Q: How can a small protein grip a surface that mixes greasy side chains with hydroxyls and exposed backbone? That is the problem posed by this site on a DUF6950 domain-containing protein from Haematobacter.

Target: MRIVMEVMGRKWEWGVSDCTASACDVFLRLHGIDLMGRYRGAYSTARQALRIQGPDYAAFCHAQAVKHGLAAKDEAEPGDIGLVEGRYGLSLAIAVSPQVWTGKTEGGFATANAAVMTWGVPCRN

Starting 89-residue minibinder: SKEEMEEYLQFLRQLLEQALGISDEGQDEFINKEEVEFTDKEKKAVRKDIDKFLKEVEKDPDVDVFALITKLVKKWNKVLKKKAAAANN

Predicted structure:
Amino acid sequence: MRIVMEVMGRKWEWGVSDCTASACDVFLRLHGIDLMGRYRGAYSTARQALRIQGPDYAAFCHAQAVKHGLAAKDEAEPGDIGLVEGRYGLSLAIAVSPQVWTGKTEGGFATANAAVMTWGVPCRN
Amino acid sequence: SKEEMEEYLQFLRQLLEQALGISDEGQDEFINKEEVEFTDKEKKAVRKDIDKFLKEVEKDPDVDVFALITKLVKKWNKVLKKKAAAANN
């Protein structure tokens, strides 16, 4: 939980601490998996981010999750990463609980009560 | 430190108040489709539960915060679900 506070409390900066980068940084610190990878610092505007992700952000996020060995899930667990509906489209967020998703915004952080897509580390032996 | 603990507790309060729809400060950046809200009396009860949670976290920093948040949010989401069912009937 302190990891979530530290990451989401940063000042907004495209490519560093935006909604995508912040959710990925939390996931990296919790699970050791760097979903952001080479895209970190590769853009500094919303327009540049859109060129990288393409027209279907959900498909881009799913491809990245699968590439890094994550499984799509029906029910979230704390520390899972997922997509929530935002005012202007889908946003990446971290599950605190199945009913509490938090993501970085320009003004701080926001909370959603459900995700439309969820990914996590596959079930461990 | 005391300063880090106070910052952490304030973050947790804001998170829970946003999650339960009682925050005075949150921007509505994410879409949450709730048909019912807590009454003022219920909001006071929710805030009291949040206060108890924050005291437990302050007392024992090694407590499973995610489990406590899940339990608290599940409790009050049941109340909202029951209210929504009553409003539809």

A: Nonpolar patches need covering, while buried polar groups need hydrogen-bond partners. The binder's first and third helices surround target M1, the first also lies across target F109, and a binder loop follows the strand edge near target E85. Every structure and binding effect here is computed, not measured. Each variant is compared with the baseline, the best design so far.

Q: Does the L15E, V65Y, N77T variant improve predicted binding?

A: No, it is a regression. Binder L15 touches target M1, V96, T102 and F109. Glutamate gains a hydrogen bond to T102 but loses V96, and binder Y65 bonds to the target's M1 backbone. Burying a charge may cost more than these bonds repay, though the swaps are not separated.

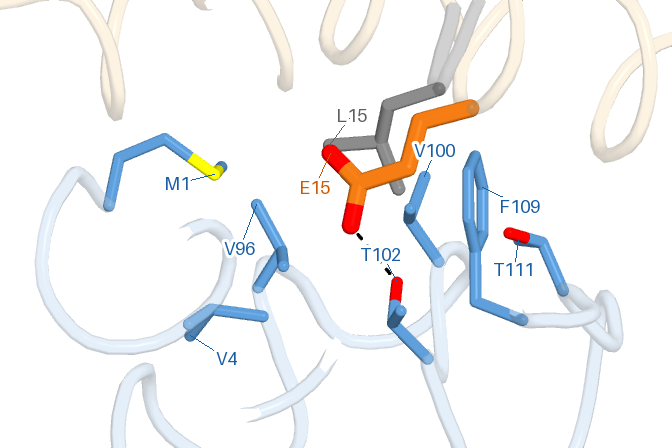
L15E near target M1, T102 and F109, with the old side chain gray, the new orange and target residues blue. Throughout, dashed lines are the polar contacts of just the one model drawn; the text follows the consensus of the predictions, so the two can differ.

Q: How do Y8W, L15K and I69V affect predicted affinity?

A: It falls sharply, and no reliable bound arrangement emerges. All three original residues touch target M1. A bulkier ring, a charge and a shorter side chain together plausibly disrupt its nonpolar surroundings.

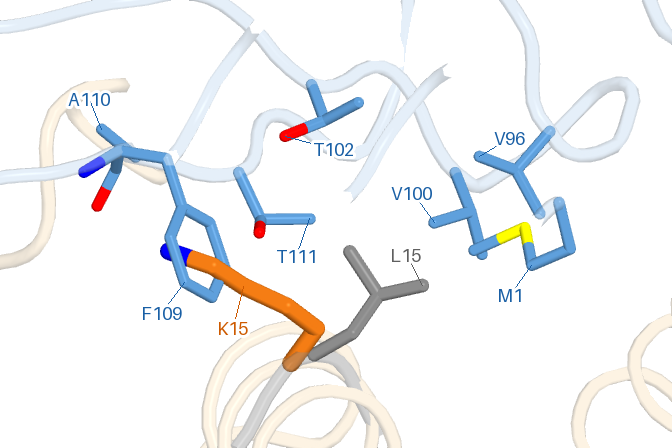
L15K overlaid on the baseline's pose, near target M1, T102 and F109.

Q: Which way does modelled binding move with Q18R, I31L and F66V?

A: Neither way. Binder R18 keeps glutamine's hydrogen bond to the target's F109 backbone but drops those to T111, where binder D28 now bonds. Binder L31 preserves the backbone pairing with target E85, and binder V66 keeps target M1 and P78 while losing V96.

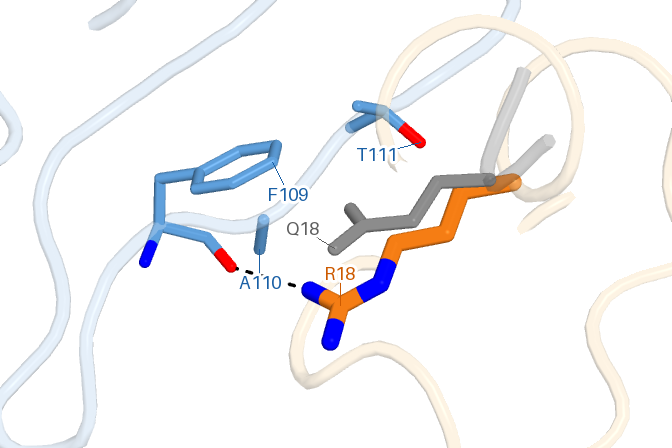
Q18R beside target F109, A110 and T111.

Q: What is the expected impact of Q18L, E34K and F66L on binding strength?

A: It is essentially unaffected. Leucine at binder position 18 lacks glutamine's polar tip but still rests against target F109 and T111, suggesting that the tip is dispensable. Binder K34 gives up the hydrogen bond to target N113, and binder L66 reaches only target M1.

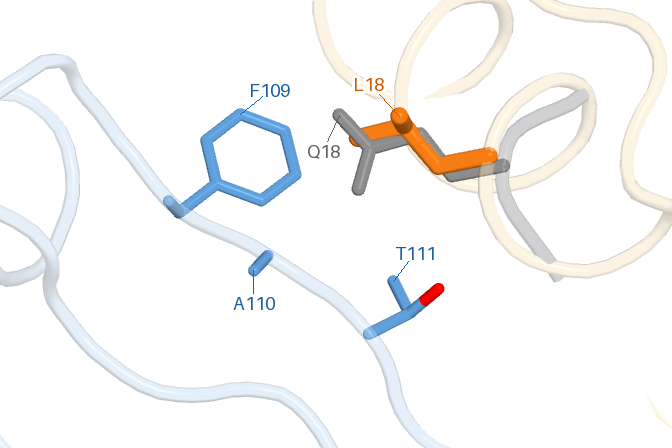
Q18L beside target F109, A110 and T111.

Q: Are Y8N, D28L and I69V a predicted improvement?

A: No, a step back. Binder Y8 spans target M1, R2 and M5, whereas asparagine reaches only M5. Binder V69 and L15 also lose target M1. Uncovering that methionine probably outweighs the new backbone bond from binder L28 to target R87.

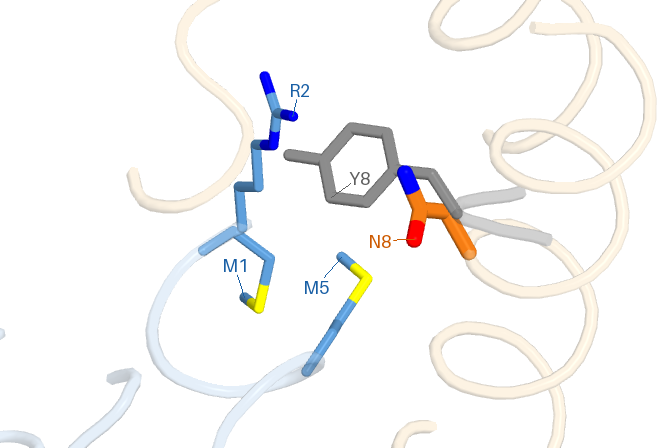
Y8N beside target M1, R2 and M5.

Q: What happens to computed affinity with L15A, A19S and E29K?

A: It decreases, and the binder's placement becomes uncertain. Alanine removes most of the side chain lying against target T102 and F109, while serine puts a hydroxyl by nonpolar target V100. Lysine reverses a charge where the binder loop pairs with target R87. Any of these could contribute.

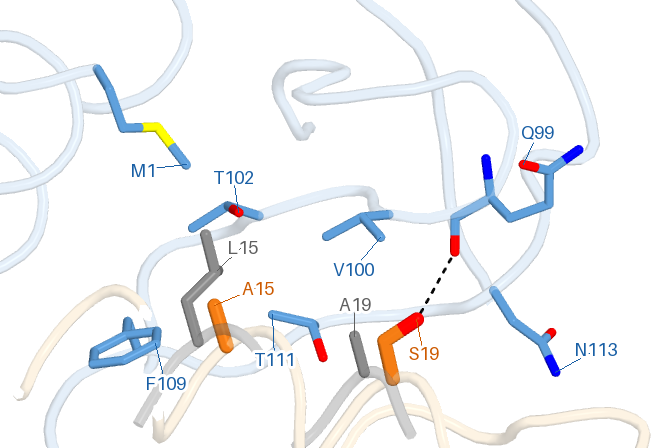
L15A and A19S near target V100, T102 and F109.

Q: In which direction do F11I, L15R and E34F take predicted binding?

A: Steeply downward, with no trustworthy model of the complex. The ring of binder F11 covers target V4, M5 and F109, which isoleucine may fail to span. Arginine brings a large charged group into the same patch, and phenylalanine cannot make binder E34's hydrogen bond to target N113.

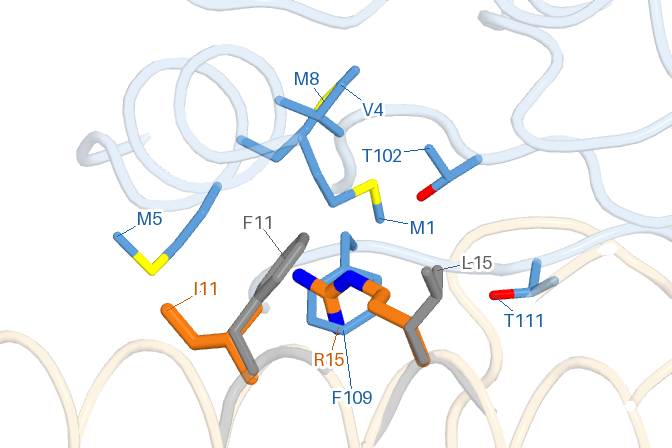
L15R and F11I overlaid on the baseline's pose, near target M1, V4, M5 and F109.

Q: How does modelled binding strength respond to L12E, N32S and V73F?

A: It drops greatly, leaving the binding geometry unresolved. Binder N32 bonds to the target backbone at T111 and N113, and serine may be too short to do so. Glutamate places a charge by target M1, and phenylalanine may crowd target V100.

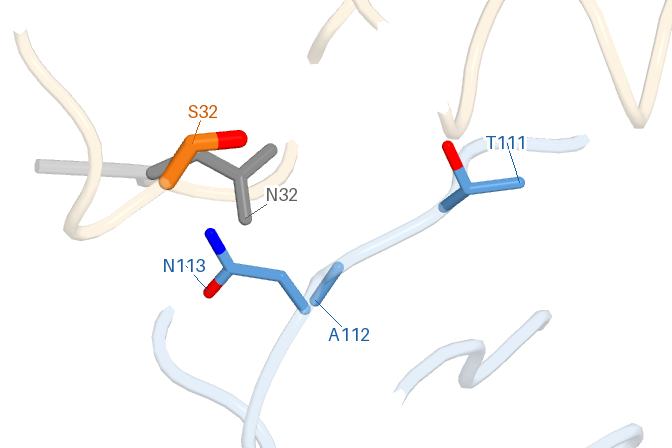
N32S beside target T111, A112 and N113.

Q: Do L12M, F66N and V73A improve predicted binding?

A: No, it is neither better nor worse. Methionine keeps binder position 12 against target M1. Binder N66 loses M1 but hydrogen-bonds to the target's V96 backbone. Binder A73 largely withdraws from target V100, which binder I69 now touches, so gains may offset losses.

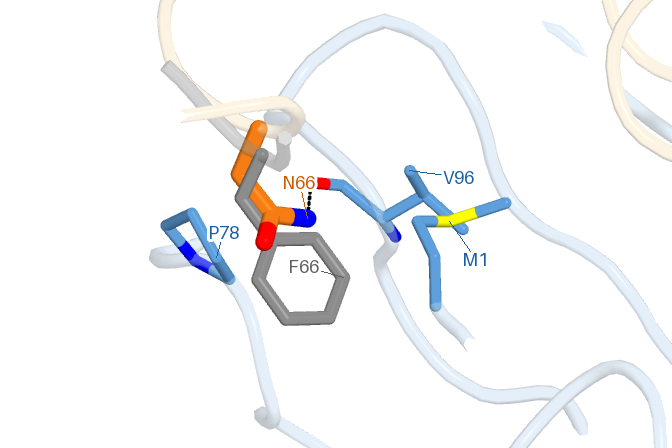
F66N beside target M1, P78 and V96.

Q: What is the effect of L15Q, Q18M and T70D on computed affinity?

A: It increases, and this variant becomes the baseline. Binder Q15 gives up target M1 and V96 but hydrogen-bonds to T102 and stays against F109. Glutamate made that bond too, so a neutral amide may offer it without the cost of burying charge. Binder M18 trades hydrogen bonds for a flexible nonpolar contact along target F109, A110 and T111, while binder D70 still touches target S97. No single swap can claim the gain.

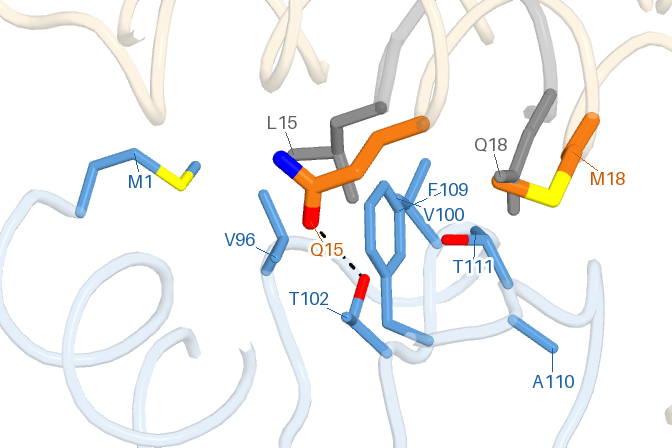
L15Q and Q18M near target T102, F109, A110 and T111.

Q: Which way do L12K, K33F and E34D shift predicted binding?

A: Far downward, and the binder finds no convincing position. Phenylalanine removes the baseline's salt bridge between binder K33 and target E85, and lysine puts a charge beside target M1. Binder E34 only grazes target N113, so its shortening seems a less likely cause.

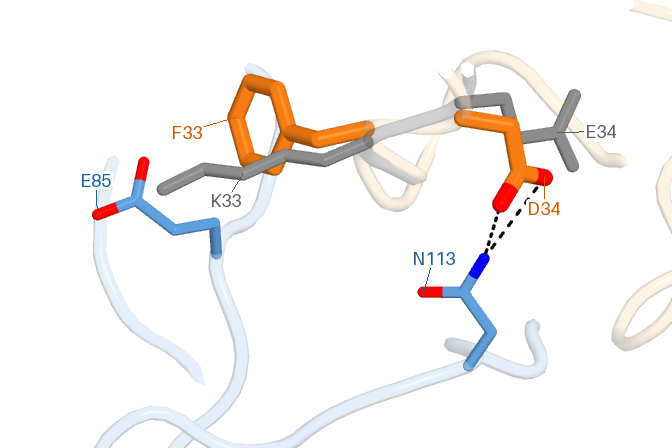
K33F and E34D near target E85 and N113.

Q: What do E7K, F30Y and E34R do to expected binding strength?

A: It increases, so these swaps join the baseline. Binder Y30 keeps the ring's contacts with target V84, A110, T111 and A112 but loses S91 and G103. Binder positions 7 and 34 remain at the fringe, and binder V65 regains target M1. The contacts do not clearly explain the gain.

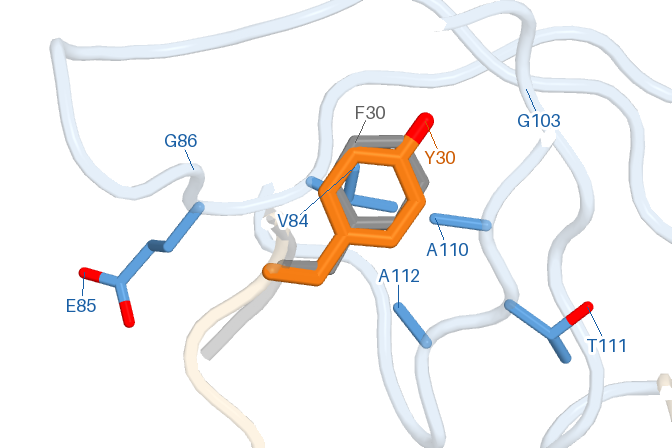
F30Y among target V84, G103, A110, T111 and A112.

Q: Does the E29R, F66L, N77P variant improve modelled binding?

A: No, it is a large regression, without a dependable docked structure. Proline removes binder N77's hydrogen bond to target Q99 and may distort the third helix. Arginine reverses the charge beside target T105 and A110. F66L appeared earlier without net harm, making the other swaps likelier causes.

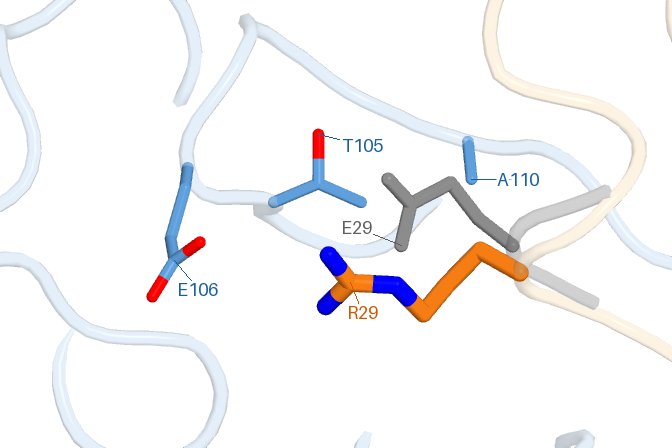
E29R beside target T105, E106 and A110.

Q: How is predicted affinity affected by K7M, Y8L and I31P?

A: It falls a long way, and how the chains meet is unclear. Proline has no amide hydrogen, which may break binder position 31's backbone pairing with target E85, a bond leucine preserved. The binder also loses its ring over target M1, R2 and M5.

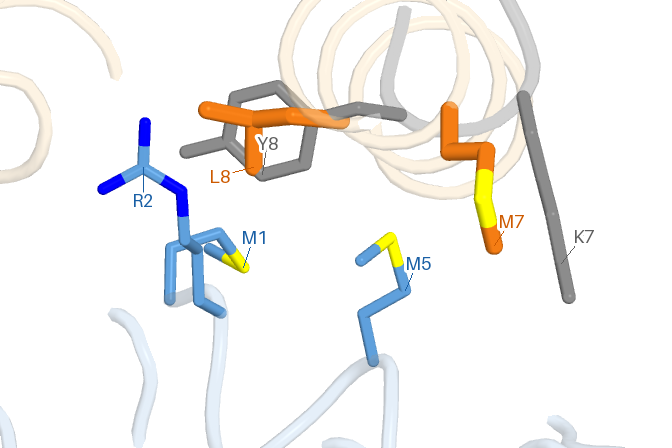
Y8L and K7M beside target M1, R2 and M5.

Q: Where does computed binding go with Y8M, Q14M and Q15A?

A: Sharply down. Binder A15 loses the hydrogen bond to target T102 and only brushes F109. Methionine at binder position 8 keeps target M1 and M5 but loses R2. Binder M14 retains target F109, so the losses at positions 8 and 15 are the more plausible explanation.

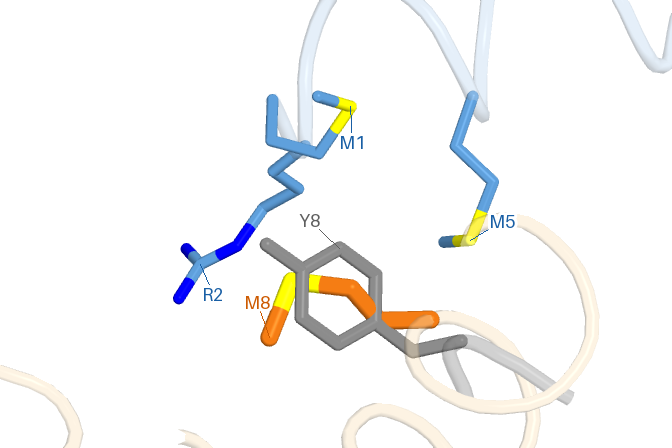
Y8M beside target M1, R2 and M5.

Q: What is the predicted impact of L12F, D28F and V65Y on binding strength?

A: It decreases. Binder F28 forfeits aspartate's salt bridge with target R87. Binder F12 and Y65 both touch target M1, with Y65 again bonding to its backbone, but binder F66 loses that residue. The added rings may crowd each other.

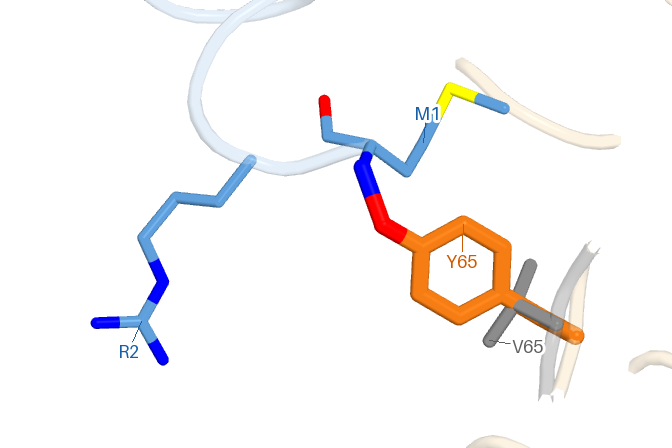
V65Y beside target M1 and R2.

Q: Which design comes out best overall?

A: The one carrying E7K, L15Q, Q18M, F30Y, E34R and T70D. It is predicted to bind far better than the start, with a confidently modelled interface.

Final sequence: SKEEMEKYLQFLRQQLEMALGISDEGQDEYINKREVEFTDKEKKAVRKDIDKFLKEVEKDPDVDVFALIDKLVKKWNKVLKKKAAAANN

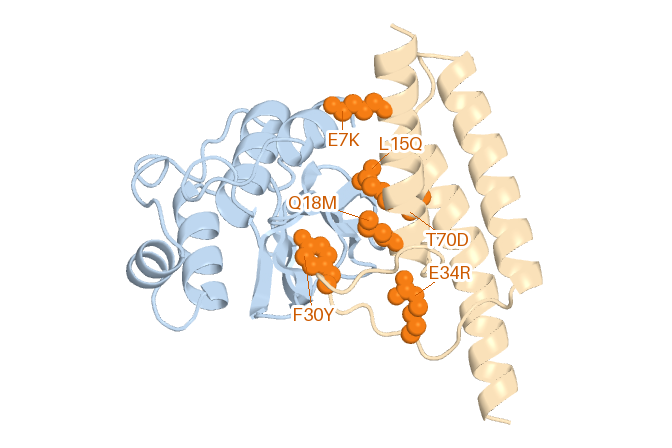
The final complex, with the target pale blue, the binder pale orange and side chains that differ from the start as orange spheres.

Q: What does this target want from a binder?

A: The predictions favor nonpolar cover for target M1 and M5 from binder Y8, F11 and L12, supported by V65. Against target T102 and F109, they favor neutral glutamine at binder position 15, together with methionine at 18. In the binder loop, they favor an aromatic ring at 30, backbone pairing at 29 and 31, asparagine at 32 for the target's backbone, and aspartate at 28 facing target R87. Binder positions 18 and 66 tolerate several side chains.

Variants fare worse in the predictions when they replace binder Y8, put charge at 12 or 15, shrink 15 to alanine, enlarge 65 to tyrosine, make 29 positive, or place proline at 31 or 77. Because swaps always come in groups, these preferences remain inferences.